The target is an archaeal MoaD/ThiS family protein.

Target sequence: MLAKEDLSLRVKVRVFARLRELLKNREIEVEMGDGATVKDLLSILVEKYGEELREYLFLKDGSLKDHFVIYINGVSLNEAGGVHGILRNGDIVAILPPISGG

Starting nanobody, numbered sequentially along the chain: QVQLVESGGGLVQAEGSLRLSCLVSGDIGYIYSMGWYRQAPGKQREFVARIIGSNFIKYADSVRGRFTISKDNSKKTLYLQMGSLQPEDTAVYYCRLLSDGEYWGQGTQVTVSS

The predicted pose of the binder on its target:
Amino acid sequence: MLAKEDLSLRVKVRVFARLRELLKNREIEVEMGDGATVKDLLSILVEKYGEELREYLFLKDGSLKDHFVIYINGVSLNEAGGVHGILRNGDIVAILPPISGG
Amino acid sequence: QVQLVESGGGLVQAEGSLRLSCLVSGDIGYIYSMGWYRQAPGKQREFVARIIGSNFIKYADSVRGRFTISKDNSKKTLYLQMGSLQPEDTAVYYCRLLSDGEYWGQGTQVTVSS
């Protein structure tokens, strides 16, 4: 392996409703390497917060549950390239609660 | 069912190298994270290295620069290349998979003699 990769990519994740309770925070900062995607960010959150977060966000096959609304710098996830979209330093990712209460 | 089988451990002299492998088999869901942990006698299992998502790699400070984690998705195999080994690296090394649950291998012994 060559020199350690630069991990200076920093992203803020803003969460709402039950996610705030689960993360015990309204906002967290996540460091990642170059080329990290939104899916990589979500996987980092699963690793950090465990099974409860995984079951809340993802279906069994690993796909994100459809009822979440995610924004990258105010732009919807779909317009920002979906879960495979590349994150940039300083990006703000907001994960909004389900439209229905359920 | 998901199974993890580590291999590549053994006895090696200080400053030597070993390459550990972890073969993942079974009906595997989405893989959120794969990694290596180790447990020395009388100590708690400690983090060594992990790959989160597609390519986010983290190392414990004690192994940074000496160990390299990698994976081969086509072979469903996780690797740990260990260089510049020291006696304090002696431990049982465990493969960990985070998927639709948390899975662990049986471990492989690494012994570094002075």

All structures here, and all gains, losses and neutral effects, are computed estimates rather than measurements.

The first candidate carries F56T/K58Q in the binder's CDR2. F56 packs against target E31, M32 and I44, while K58 has no steady partner. In a word, predicted binding is better. T56 still meets target I44 and hydrogen-bonds to the G33 backbone, and binder N55 gains a bond to the target D34 backbone. With Q58 only grazing target E5, these bonds probably explain the gain. This becomes the parent sequence.

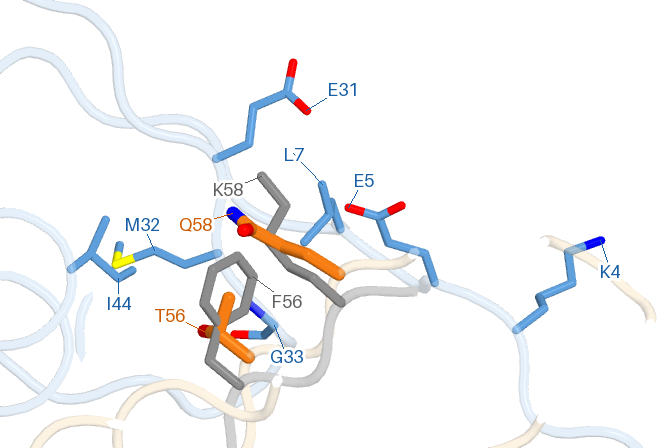
F56T/K58Q near target E5, M32, G33 and I44, with old side chains gray, new ones orange and target residues blue. Only one of the repeated predictions is pictured each time, with dashes for its possible hydrogen bonds; the text follows the consensus of the predictions, so the two can differ.

Next comes Y30W/S54E/Y59R. Y30, in CDR1, lies against target K39 and G62, S54 hydrogen-bonds to target D40, and Y59 rests on target E5. The predicted outcome is a large improvement. The pose shifts, with W30 keeping the same partners. E54 hydrogen-bonds to target T37 and H84 and packs on K39, while R59 forms a salt bridge with target D6. These additions may outweigh the like charges of E54 and nearby target D40. All three changes are carried forward.

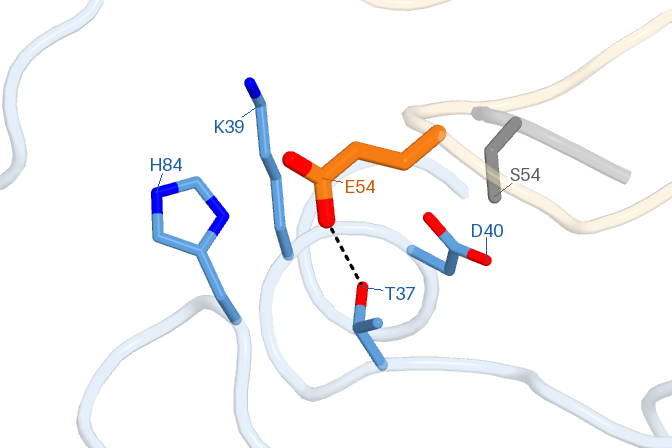
S54E beside target T37, K39, D40 and H84.

In G53D/E54D/R59A, the changes replace a glycine that brushes target D40 and S43, along with the glutamate and arginine just introduced. The model expects greatly diminished binding and finds no reliable pose. Two aspartates near target D40 could be repelled, and alanine cannot keep the salt bridge.

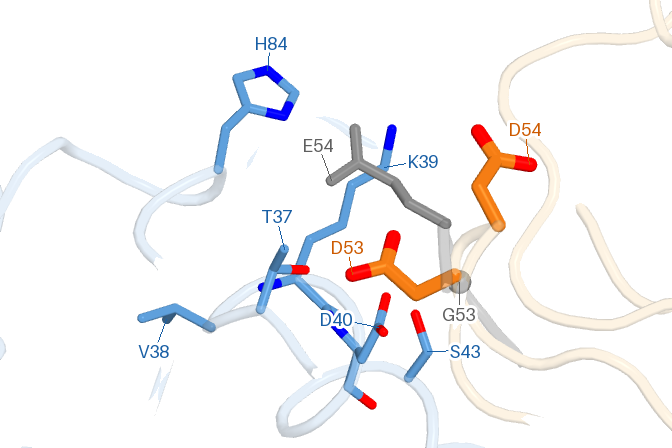
E54D/G53D laid onto the parent pose, near target T37, D40 and H84.

G53R/T56V alters the same glycine and a threonine that now hydrogen-bonds to target D40. Predicted affinity weakens sharply, with no convincing complex. Arginine might complement D40 in charge but may not fit, and valine lacks threonine's hydroxyl.

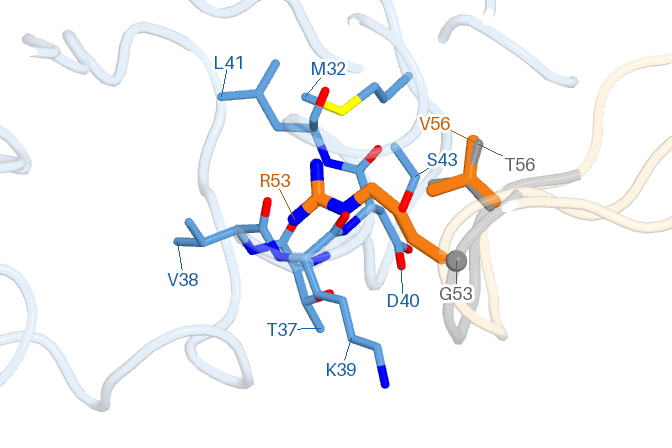
G53R/T56V laid onto the parent pose, near target M32, D40 and S43.

Y32L/T56L pairs a change at that threonine with one in CDR1, where Y32 lies against target S43, V46, R54 and F58. The predicted result is a large loss of affinity, and placement is uncertain. Leucine offers neither a broad ring at 32 nor a polar group at 56, and either could matter.

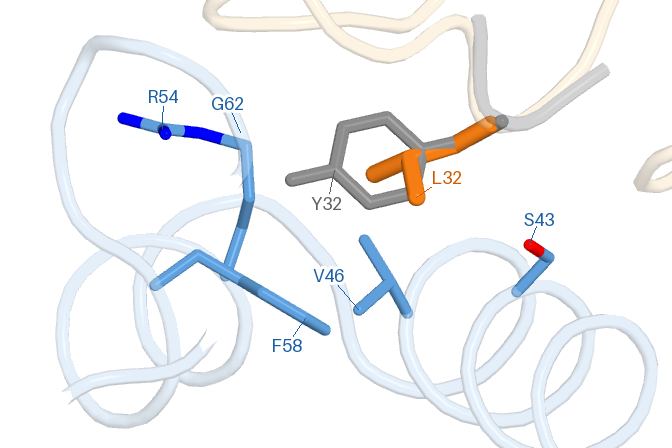
Y32L beside target S43, V46, R54 and F58.

G53Y/D100R changes the glycine near target D40 and a CDR3 aspartate with a backbone hydrogen bond to target R54. Predicted binding is, in short, much worse. No dependable pose emerges. Tyrosine may crowd the interface, while R100 would put positive charge near the target's arginine.

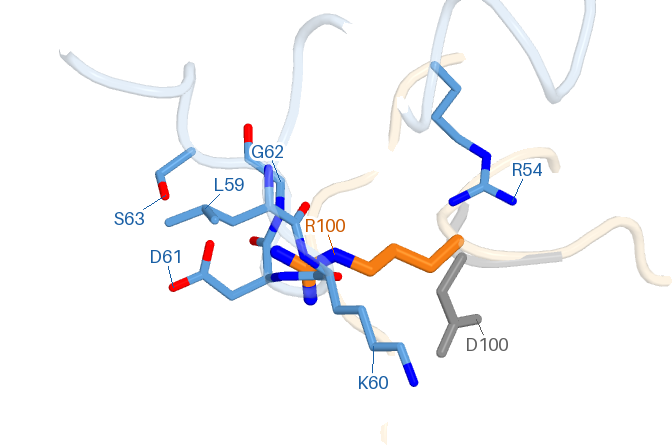
D100R laid onto the parent pose, near target R54 and K60.

Y32D/G53T/N55K replaces the ring on target V46 and F58, the glycine, and an asparagine bonded to target G35 and D40. The modelled outcome is a severe loss, without a credible pose. Aspartate is a poor partner for hydrophobic side chains, although the CDR2 changes may contribute.

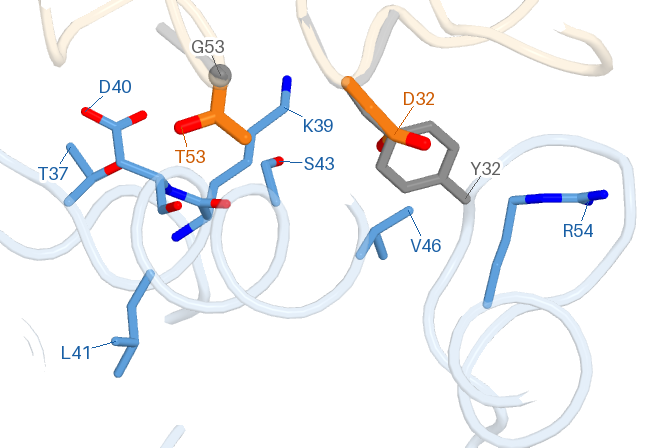
Y32D/G53T laid onto the parent pose, near target D40, S43 and V46.

In T56A/I57K, the original threonine bonds to target D40 through both backbone and side chain, and the isoleucine only skims target D6. The model expects diminished binding. A56 retains the backbone bond and packing, and K57 remains peripheral, so the missing hydroxyl is the likelier cause.

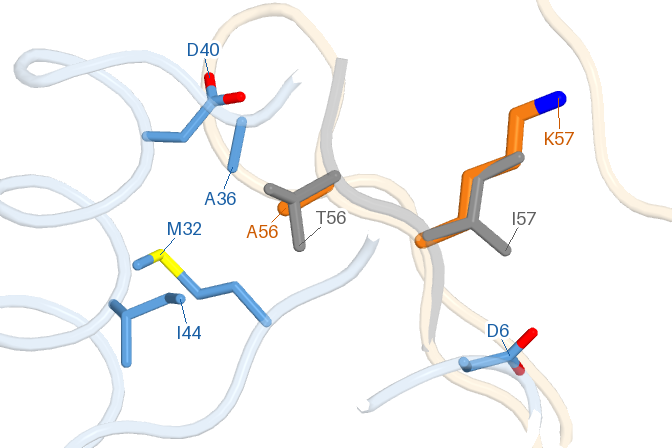
T56A/I57K near target D6, M32, D40 and I44.

R59H/R96I replaces two binder arginines, salt-bridged to target D6 and E47 respectively. Predicted affinity falls steeply, and the binder has no well-defined placement. Mostly neutral histidine and nonpolar isoleucine are probably poor substitutes opposite these acids.

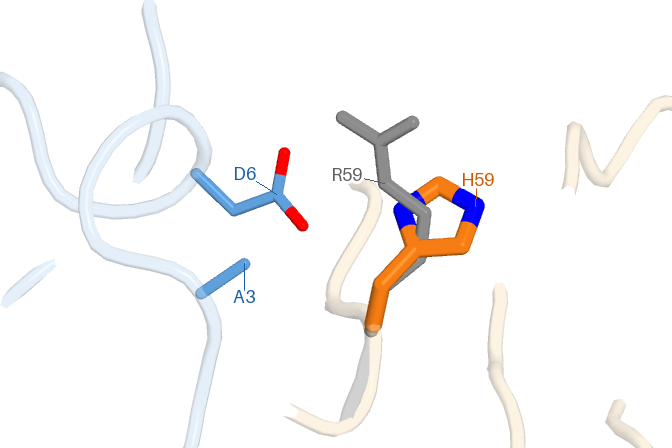
R59H laid onto the parent pose, near target A3 and D6.

Y32F/R59P changes the tyrosine on target S43, V46, R54 and F58, and the arginine bonded to target A3 and D6. The prediction is a large loss of affinity. F32 keeps the tyrosine's partners, but P59 merely rests on target E5. Proline lacks both a charge and a backbone NH, making it the stronger suspect.

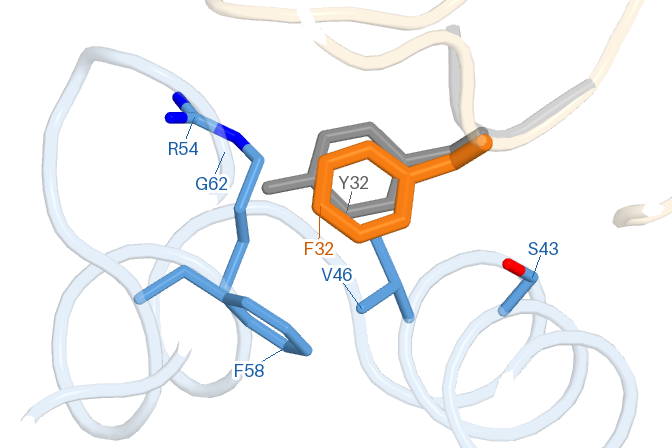
Y32F beside target S43, V46, R54 and F58.

G29N/Y32W changes that tyrosine and a CDR1 glycine with no steady contact. Put simply, predicted binding is better. W32 trades packing on target R54 for L42 and adds a backbone hydrogen bond to S43. Binder N29 and W30 meet target D61, and the backbone of binder I31 bonds to target K39. The larger ring may seat the loop more snugly, though N29 could share the credit. This candidate becomes the parent sequence.

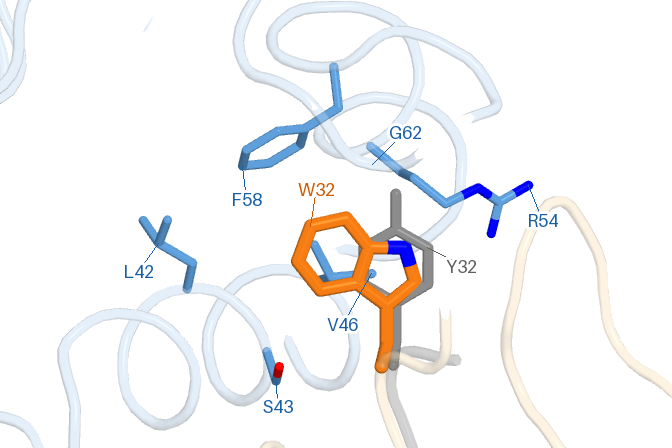
Y32W beside target L42, S43, V46 and F58.

S99D/G101Q alters two CDR3 residues at the fringe of target R54. The computed outcome is a large loss. Both replacements remain marginal, with no salt bridge from D99, and binder W32 gains contact with target G62. These contacts do not explain the decline.

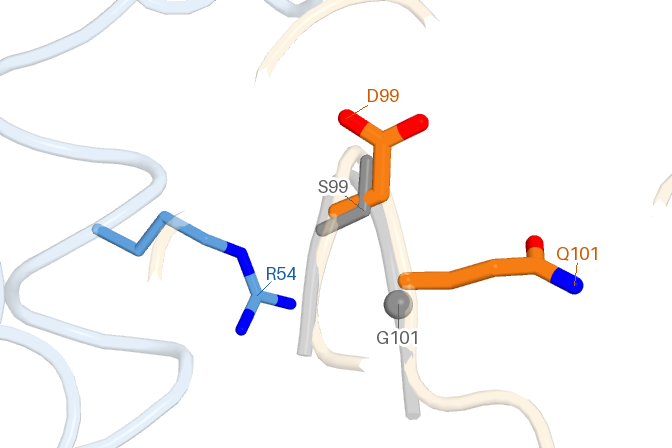
S99D/G101Q near target R54.

In W32F/N55G/I57R, the original tryptophan covers target L42, S43, V46 and F58, the asparagine bonds to G35 and D40, and the isoleucine grazes L7. The model expects weaker binding. F32 loses target L42 and the S43 bond, G55 loses the asparagine's bonds, and R57 only brushes target D6. Binder I31 and T56 also lose backbone bonds, suggesting that both loops sit less well.

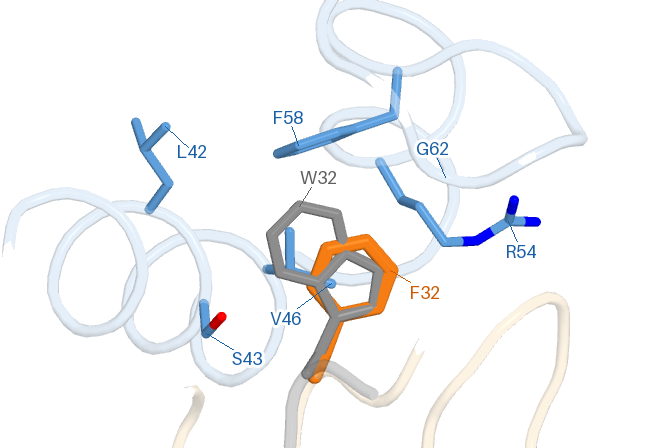
W32F beside target L42, S43, V46 and F58.

I52Y/G53Q/T56V changes an isoleucine packed on target S43 and I44, the adjacent glycine, and the threonine bonded to target G33 and D40. Predicted affinity drops heavily, with no trustworthy pose. Added bulk at 52 and 53 may obstruct the loop's approach, compounding the loss of the hydroxyl.

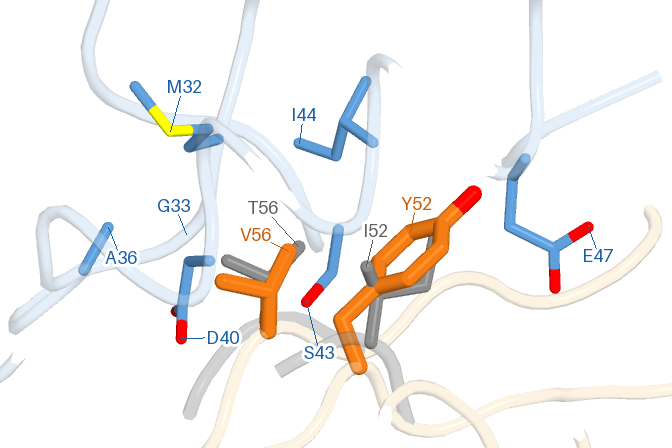
I52Y/T56V laid onto the parent pose, near target G33, D40, S43 and I44.

G53Y/T56N again replaces the glycine close to target K39, D40 and S43, and the threonine on M32 and D40. The forecast is a large loss of affinity, and no pose is secure. Asparagine can hydrogen-bond but has a different reach from threonine, and tyrosine may simply lack room.

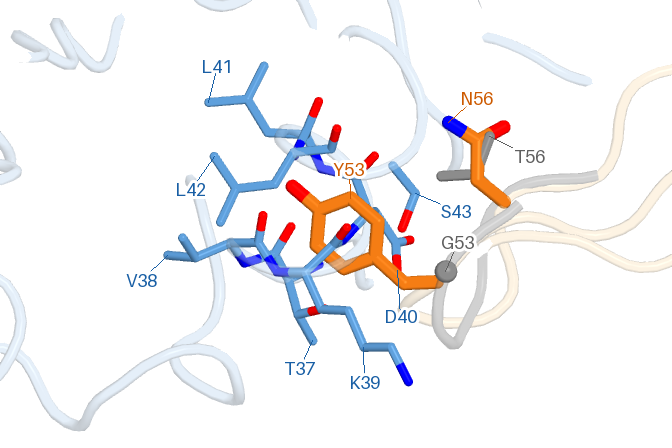
G53Y/T56N laid onto the parent pose, near target K39, D40 and S43.

R96G/L98H changes two CDR3 residues that meet target E47, through a salt bridge and packing respectively. In brief, predicted binding is much worse. G96 has no steady contact, while H98 packs against E47 and hydrogen-bonds to it. That bond apparently cannot replace the charge pair.

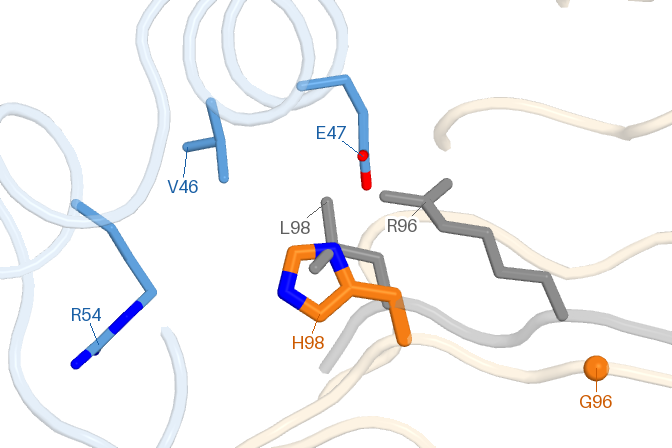
L98H/R96G near target V46, E47 and R54.

The best design overall combines F56T/K58Q, Y30W/S54E/Y59R and G29N/Y32W. It has a confidently modelled interface and is predicted to bind far better than the starting nanobody.

Final sequence: QVQLVESGGGLVQAEGSLRLSCLVSGDINWIWSMGWYRQAPGKQREFVARIIGENTIQRADSVRGRFTISKDNSKKTLYLQMGSLQPEDTAVYYCRLLSDGEYWGQGTQVTVSS

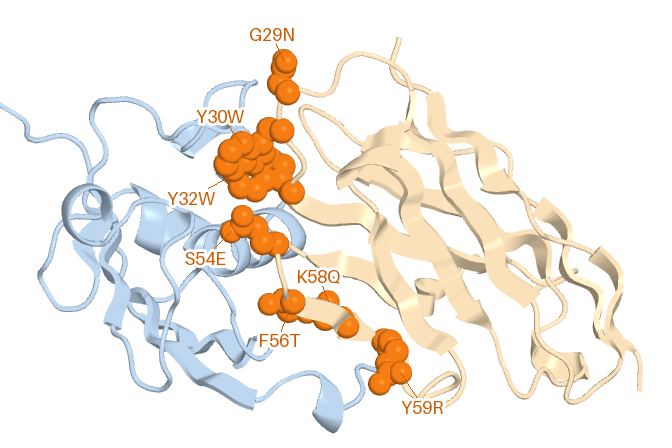
The final complex, with the target pale blue, the binder pale orange and side chains that differ from the start as orange spheres.

The predictions favor a binder that covers the target's helical face around K39 to E47, although changes made in groups leave individual contributions uncertain. In CDR1, they favor tryptophan at 32 against target L42, V46 and F58, and another at 30 against target K39, D61 and G62. In CDR2, they favor isoleucine at 52 on target I44, followed by glycine and a polar run of E54, N55 and T56 that hydrogen-bonds around target G33 to D40 and to H84. Target E47 is best met by binder R50 and R96, supported by S33 and L98. Arginine is also favored at 59, although its bridge to target D6 is not among the final model's contacts.

The predictions argue against any side chain at binder position 53, since every candidate with one loses its pose, albeit alongside other changes. They also discourage shrinking the ring at 32, replacing T56, or removing the arginines at 59 and 96. Even lightly contacting CDR3 positions such as 99 and 101 cannot be assumed free to vary.